Client: What surface does this minibinder cover on its target, a bacterial hydrolase of the alpha/beta fold family?

The target sequence, possibly one domain of the protein, is MISYKTVQVNGLDIFYREAGSRSNPTLLLLHGFPTSSHMLRNLMRDLAPDHHLIAPDYPGFGYASFPAPDAFGYSFESLYRVVLGFTEAVGLGRFSMYIQDYGAPIGLRLASRHPHRVQAIISQSGNAYTEGL

The starting binder is MEKFTIKELIRLAKKPAIFIVDDNSFTEEQIQELARLVFPFRVYVFDKSGKLLYEATPNGVKKYD

Co-folded model of the target and the binder:
Amino acid sequence: MISYKTVQVNGLDIFYREAGSRSNPTLLLLHGFPTSSHMLRNLMRDLAPDHHLIAPDYPGFGYASFPAPDAFGYSFESLYRVVLGFTEAVGLGRFSMYIQDYGAPIGLRLASRHPHRVQAIISQSGNAYTEGL
Amino acid sequence: MEKFTIKELIRLAKKPAIFIVDDNSFTEEQIQELARLVFPFRVYVFDKSGKLLYEATPNGVKKYD
């Protein structure tokens, strides 16, 4: 069963999907463009028996806060900072990641800057892998 | 060469590794640079069908085929 939750990160409401037991290995799922965590729903259901799965919507996507560009500087760096804060706000320790396209600059920053937090990454159709790492 | 599905790669994700699937933008030089930036992760690159193409560390790129 997929649960639907919201947590506050840096003054923003971050909607997320969660499935599976937290006693299982954690997989953080980072959605692509122009989608949301909705695109990940089938993968989450299929893996729920043996994983803990958690998938946030980035600011400006899905059901997350939609701040104006002058209130929130939309960049891969700022989105990375929100995702990092999200992992802390929902209490994740060490996790693997599944990354779709637009999520690659975000998730690879997590691996480069916080390697002790990241077990493995599966990146599908990703772009711009080295910029800002 | 064995072909891997996304779900199989996710279930293999128990060691420091980065699996890149269906990416048409990488050169070998870019793959090696990524491996340097994400050390200690070893980088594995697959085509759309799930066939392994490259394995990279900061020290080099191994091609399969």

Consultant: It covers a target strand and the largely hydrophobic patches on either side. Every structure and binding outcome here is computed, not measured.

Binder residues Ala17, Phe19 and Val21 pair their backbone with target Ile121, Ser123 and Ser125. The binder's first helix lies against target Leu27, Leu43, Leu47, Tyr98 and Ile122. Its second helix and the following loop reach target Leu108, Ala111, Pro115 and Thr130.

Client: What happens if the binder takes Ile10Leu, Phe19Ile, Ser25Phe and Phe41Tyr?

Consultant: The modelled interface deteriorates sharply, and the pose shifts. In the first helix, Leu10 loses isoleucine's packing against target Leu27, Leu43 and Leu47. Binder Tyr41 adds hydrogen bonds to the backbone of target Pro115 and Val118, Ile19 keeps the strand pairing, and Phe25 makes no lasting contact. The lost packing may matter most, but it isn't tested separately.

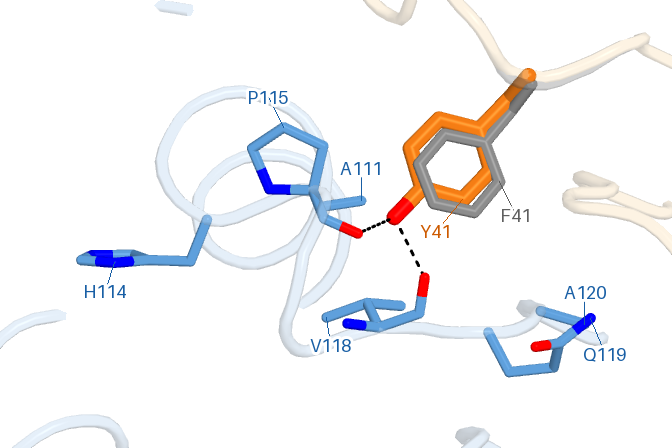
Phe41Tyr near target Ala111, Pro115 and Val118, with the old side chain gray, the new one orange and target residues blue. Throughout, dashed lines are the polar contacts of just the one model drawn; only those that persist from model to model count as bonds in the text.

Client: How about Ile10Gln with Leu37Met?

Consultant: The modelled interface deteriorates. Binder Gln10 trades a hydrophobic cluster for a hydrogen bond to target His51, probably a poor exchange among so many leucines. Met37, in the binder's second helix, loses target Thr130.

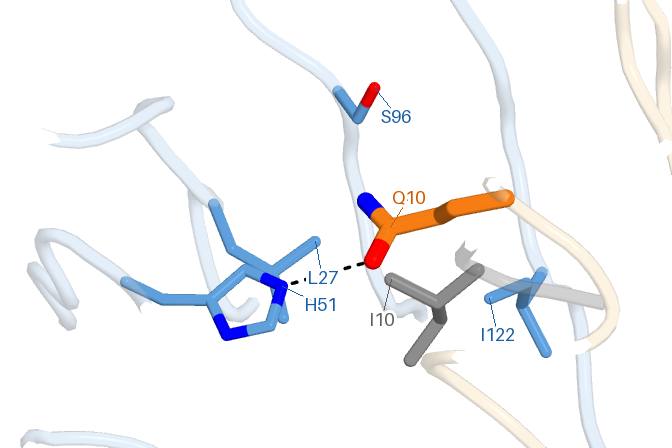
Ile10Gln near target Leu27, His51 and Ile122, with the old binder laid onto the new pose.

Client: And Ala13Leu alone?

Consultant: That also makes the modelled interface deteriorate. In the first helix, alanine only grazes target Ser96, Ala120 and Ile122, whereas leucine packs against them. The contacts don't explain the setback.

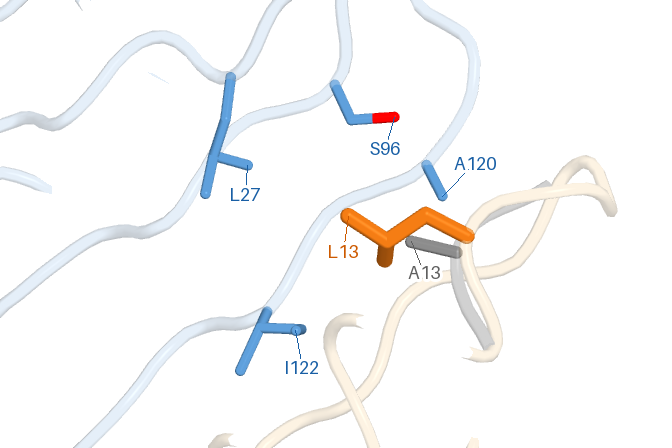
Ala13Leu beside target Leu27, Ser96, Ala120 and Ile122.

Client: What does Val21Arg do in the binder's strand?

Consultant: The modelled interface deteriorates greatly. Arginine packs against target Gln124 and keeps the backbone pairing with Ser123, but loses it with Ser125. Binder Leu37 also loses its hydrogen bond to target Ser112.

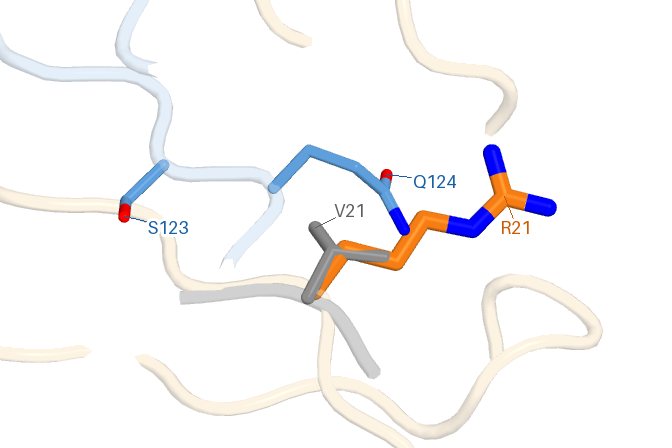
Val21Arg beside target Ser123 and Gln124.

Client: Suppose we combine Ile10Phe, Arg11Met, Ala17Trp and Phe26Val.

Consultant: The modelled interface deteriorates so badly that no reliable pose emerges. Methionine cannot keep binder Arg11's salt bridge to target Asp50, and aromatic rings might crowd the helix packing at 10 or the strand pairing at 17. The cause remains open.

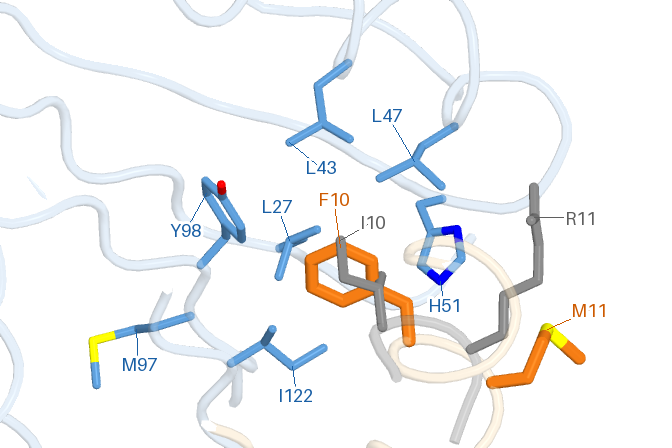
Ile10Phe and Arg11Met near target Leu27, Leu43, Leu47 and His51.

Client: What about Leu34Ile with Phe41Lys?

Consultant: The modelled interface improves, making this variant the incumbent. In the second helix, Ile34 keeps leucine's contacts with target Leu108 and Thr130. Binder Lys41 gives up packing on target Ala111 and Pro115, but hydrogen-bonds to the backbone of Pro115 and Val118, whose carbonyls could suit its amino group. Binder residues 25, 26 and 30 also gain contacts around target Gly126 and Ala128. Neither substitution can take sole credit.

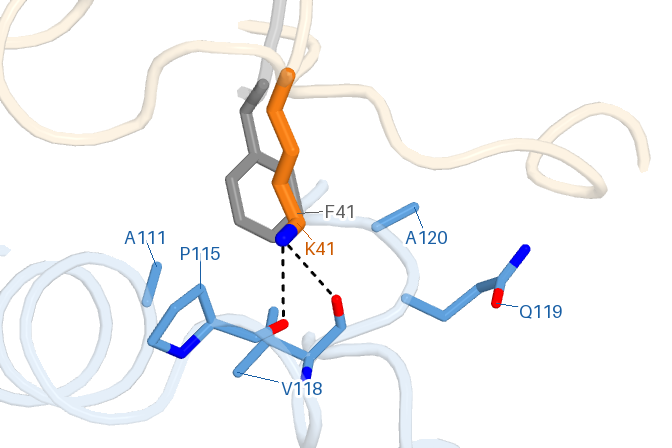
Phe41Lys beside target Ala111, Pro115 and Val118.

Client: On that incumbent, how do Val21Arg and Ser49Lys fare?

Consultant: There is a large deterioration in the modelled interface. Binder Arg21 keeps the pairing with target Ser123 and Ser125 this time, and loop position 49 has no steady contact before or after. These contacts leave the result unexplained.

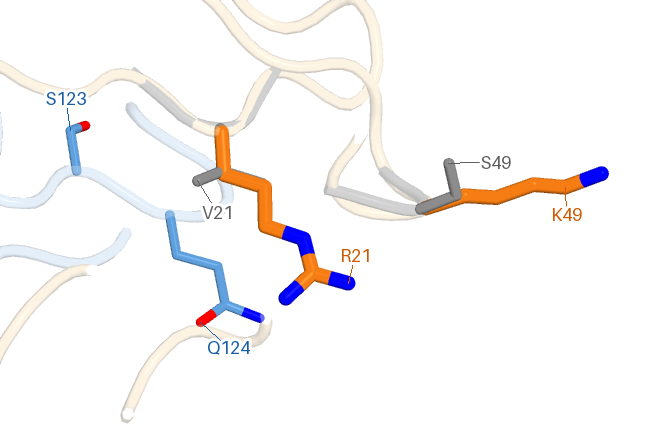
The Val21Arg and Ser49Lys variant, with target Ser123 and Gln124.

Client: And Ile6Gln in the first helix?

Consultant: The modelled interface deteriorates markedly. Isoleucine packs against target Tyr98 and Gln124; glutamine hydrogen-bonds to both and touches Leu43, while binder Leu9 loses target Ile122. The new bonds may not repay the cost of partly burying an amide.

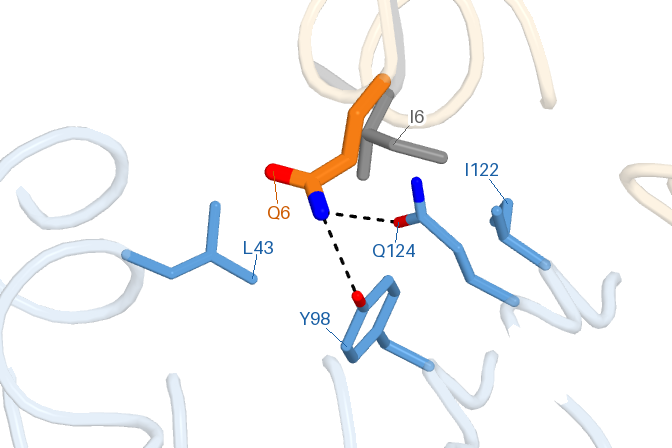
Ile6Gln among target Leu43, Tyr98, Ile122 and Gln124.

Client: What comes of Lys14Leu, Pro16Ile, Ile20Tyr and Val38Ser?

Consultant: The modelled interface deteriorates severely, with no dependable pose. Binder Lys14 has a backbone hydrogen bond to target Gln119, and the other original residues only brush the target. The substitutions might disturb the binder's own fold.

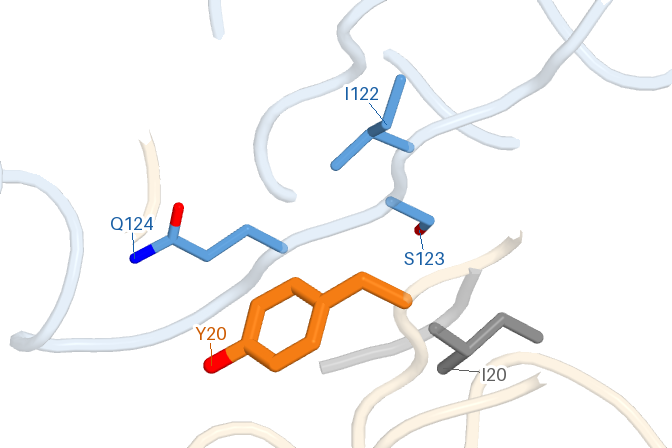
Ile20Tyr near target Ile122, Ser123 and Gln124.

Client: How about Ile10Trp, Ala13Tyr, Ser25Leu and Leu37Tyr?

Consultant: Again the modelled interface deteriorates steeply, and the binder has no convincing placement. Large rings at both 10 and 13 could overfill the space near target Leu27 and Ile122, though the accompanying substitutions may contribute.

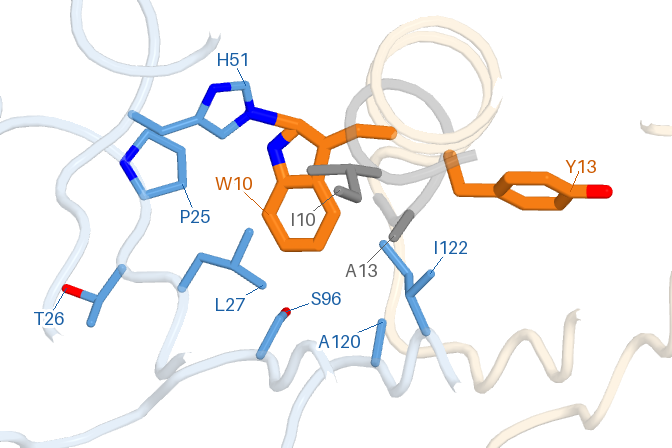
Ile10Trp and Ala13Tyr near target Leu27, His51, Ser96 and Ile122.

Client: What does Ala13Leu do on the present incumbent?

Consultant: The modelled interface deteriorates. Leucine reaches target Leu27 as well as Ser96, Ala120 and Ile122, but binder Lys7 loses target Leu43, and binder Arg11 loses its salt bridge to target Asp50. The added bulk may cost contacts along the helix in this setting.

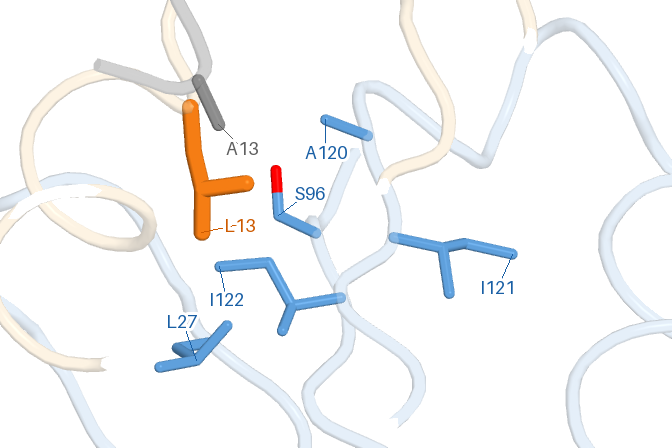
Ala13Leu near target Leu27, Ser96, Ala120 and Ile122.

Client: And Ile18Val, Val21Arg, Phe26Leu and Lys48Ser together?

Consultant: With these the modelled interface improves, and all are carried into the new incumbent. Binder Val18 still packs on target Ile121. Binder Arg21 keeps the strand pairing and adds packing and backbone hydrogen bonding with target Gln124. In the binder's loop, Leu26 meets target Ser125 and Tyr129, where phenylalanine lies on Gly126 through Ala128. Position 48 stays out of contact. Given arginine's earlier results, its effect probably depends on its companions.

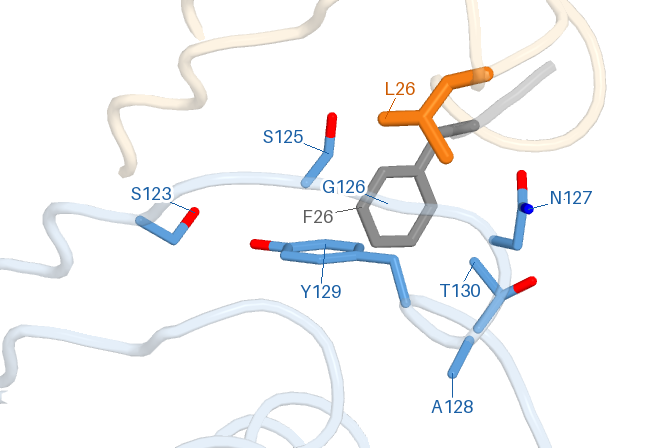
Phe26Leu near target Ser125, Gly126, Ala128 and Tyr129.

Client: What about the loop substitutions Lys15Ile and Asp23Lys?

Consultant: The modelled interface is essentially unchanged, so the incumbent stays. Either residue at binder position 15 merely skims target Gln119 and Ala120. Binder Lys23 packs on target Ser125, which aspartate scarcely reaches, without evident benefit.

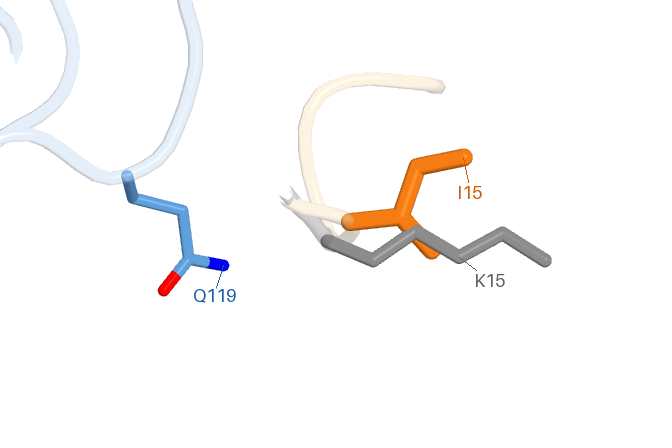
Lys15Ile beside target Gln119.

Client: And Ala13Leu on this background?

Consultant: Here the modelled interface improves, and the variant becomes the incumbent. Alanine packs only on target Ile122; leucine adds Leu27 and His51. The pose shifts, with the binder's N-terminus gaining target Gln124 and Ser125 while binder Ile6 leaves target Tyr98 and Ile122. The same substitution loses on earlier backgrounds, so its value seems to depend on how the helix can settle.

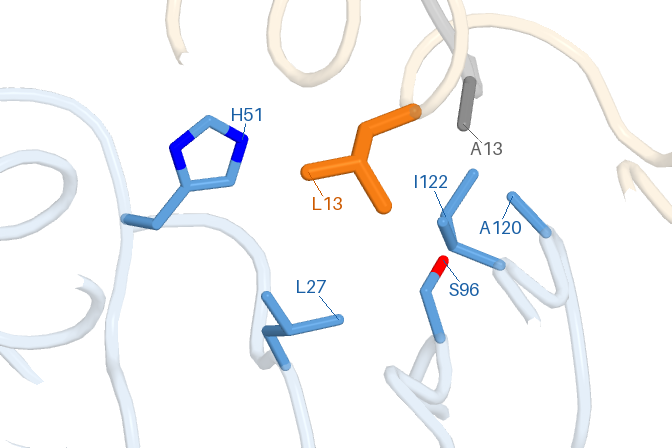
Ala13Leu among target Leu27, His51 and Ile122.

Client: How does Ile6Gln with Leu13Phe compare?

Consultant: The modelled interface deteriorates. Binder Ile6 now packs on target Asp46 and Leu47; glutamine hydrogen-bonds to Asp46's backbone but loses Leu47. Binder Phe13 leaves target His51 and spreads onto Ser96, Met97 and Tyr98. Glutamine is a plausible culprit given its earlier showing, but the ring isn't tested alone.

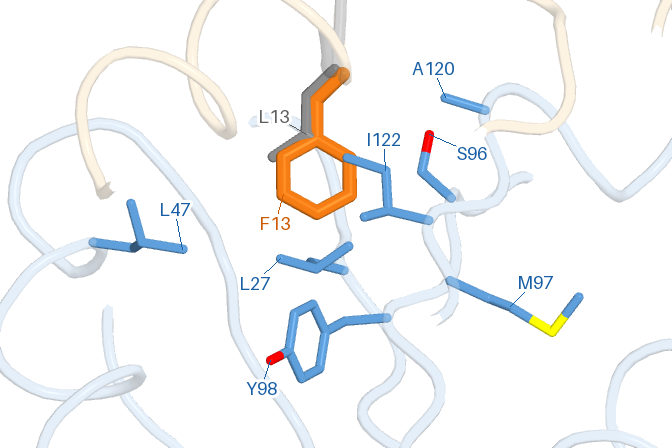
Leu13Phe near target Leu27, Ser96, Met97, Tyr98 and Ile122.

Client: What if we introduce Phe4Glu, Ile6Met, Leu37Glu and Lys41Glu?

Consultant: The modelled interface deteriorates drastically, leaving no trustworthy pose. Glutamate would be a poor replacement for binder Phe4 against target Ile122, and it cannot donate binder Lys41's hydrogen bonds to the target backbone. Individual effects are unresolved.

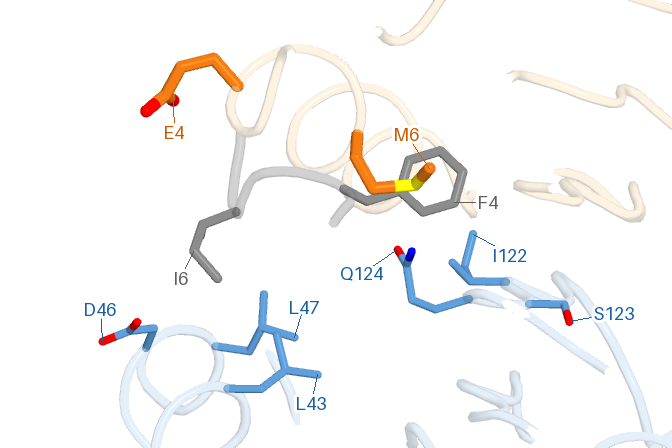
Ile6Met and Phe4Glu near target Asp46, Leu47, Ile122 and Gln124, with the variant laid onto the earlier design's pose.

Client: And Lys3Ala, Leu13Gly, Ile34Leu and Lys41Gly?

Consultant: A severe deterioration of the modelled interface follows, also without a credible pose. Glycine removes the side chains that reach target Leu27 from position 13 and target Val118 from position 41. It may also loosen the first helix, though no single cause is isolated.

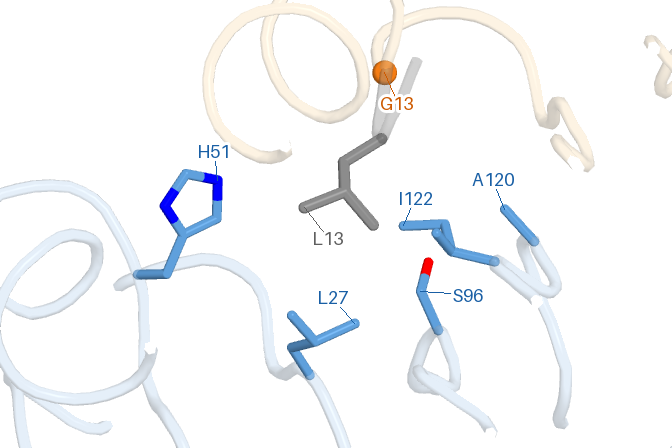
Leu13Gly near target Leu27, His51 and Ile122.

Client: What does Phe19Trp do?

Consultant: The modelled interface holds about level, and the incumbent remains. Like phenylalanine, tryptophan packs on target Ile122 and keeps the backbone pairing with Ile121 and Ser123. There appears to be room for the larger ring, but no advantage.

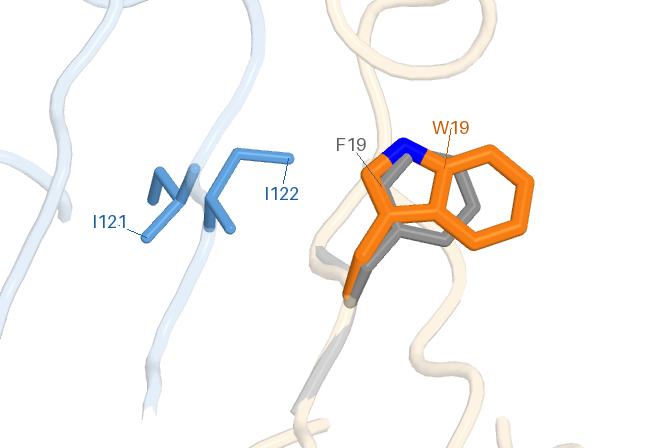
Phe19Trp beside target Ile121 and Ile122.

Client: How about Ile6Thr, Phe19Met, Arg21His and Lys41Arg?

Consultant: The modelled interface deteriorates substantially. Binder Thr6 loses target Leu47, while Met19 and His21 preserve the strand pairing. Binder Arg41 keeps lysine's hydrogen bonds and adds one to the backbone of target Gln119. Lost hydrophobic packing could contribute, but the contacts hardly explain so large a drop.

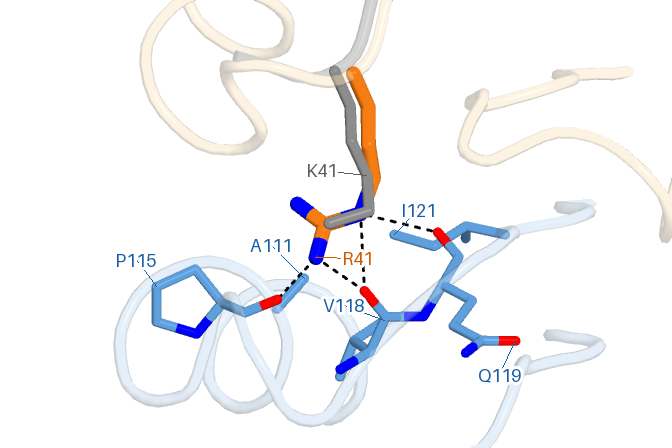
Lys41Arg near target Pro115, Val118, Gln119 and Ile121.

Client: Which design is best overall?

Consultant: The incumbent carrying Ala13Leu, Ile18Val, Val21Arg, Phe26Leu, Leu34Ile, Phe41Lys and Lys48Ser. Its modelled interface is confidently predicted and greatly improved over the start.

Its sequence is MEKFTIKELIRLLKKPAVFIRDDNSLTEEQIQEIARLVFPKRVYVFDSSGKLLYEATPNGVKKYD

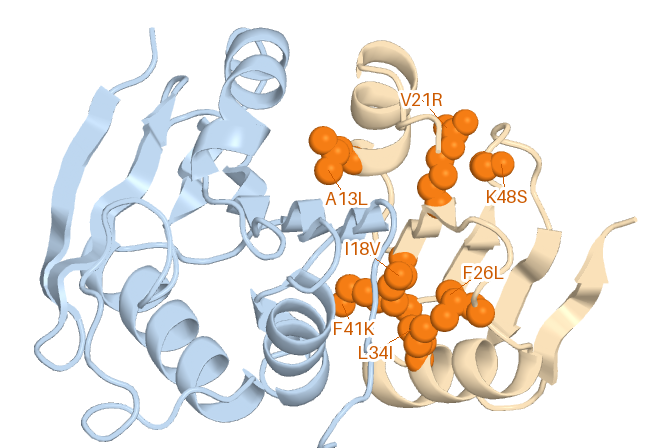
The whole final complex, with the target pale blue, the binder pale orange and side chains that differ from the start as orange spheres.

Client: So what does this target want from a binder?

Consultant: The predictions favor a strand that pairs binder positions 17, 19 and 21 with target Ile121, Ser123 and Ser125, with phenylalanine or tryptophan at 19 resting on Ile122. Pairing alone is insufficient, since several losing variants keep it.

On one side, they favor hydrophobic binder residues: Phe4, Leu9 and Leu12 around target Ile122, Ile6 against target Leu47, and Leu13 against target Leu27 and His51. On the other, the best design puts aliphatic residues at 20, 26 and 34 against target Tyr129, Leu37 against target Thr130, and Lys41 within hydrogen-bonding reach of the backbone of target Pro115 and Val118. Binder Leu13 and Arg21 are favored only in some backgrounds.

The predictions argue against glutamine at binder position 6. More tentatively, because these changes come in groups, they disfavor replacing Ile10, crowding the first helix with aromatic rings, and putting glutamate or glycine at the packing positions or at 41. Extra contacts alone don't reliably improve predicted binding, so each substitution needs judging in the design that will carry it.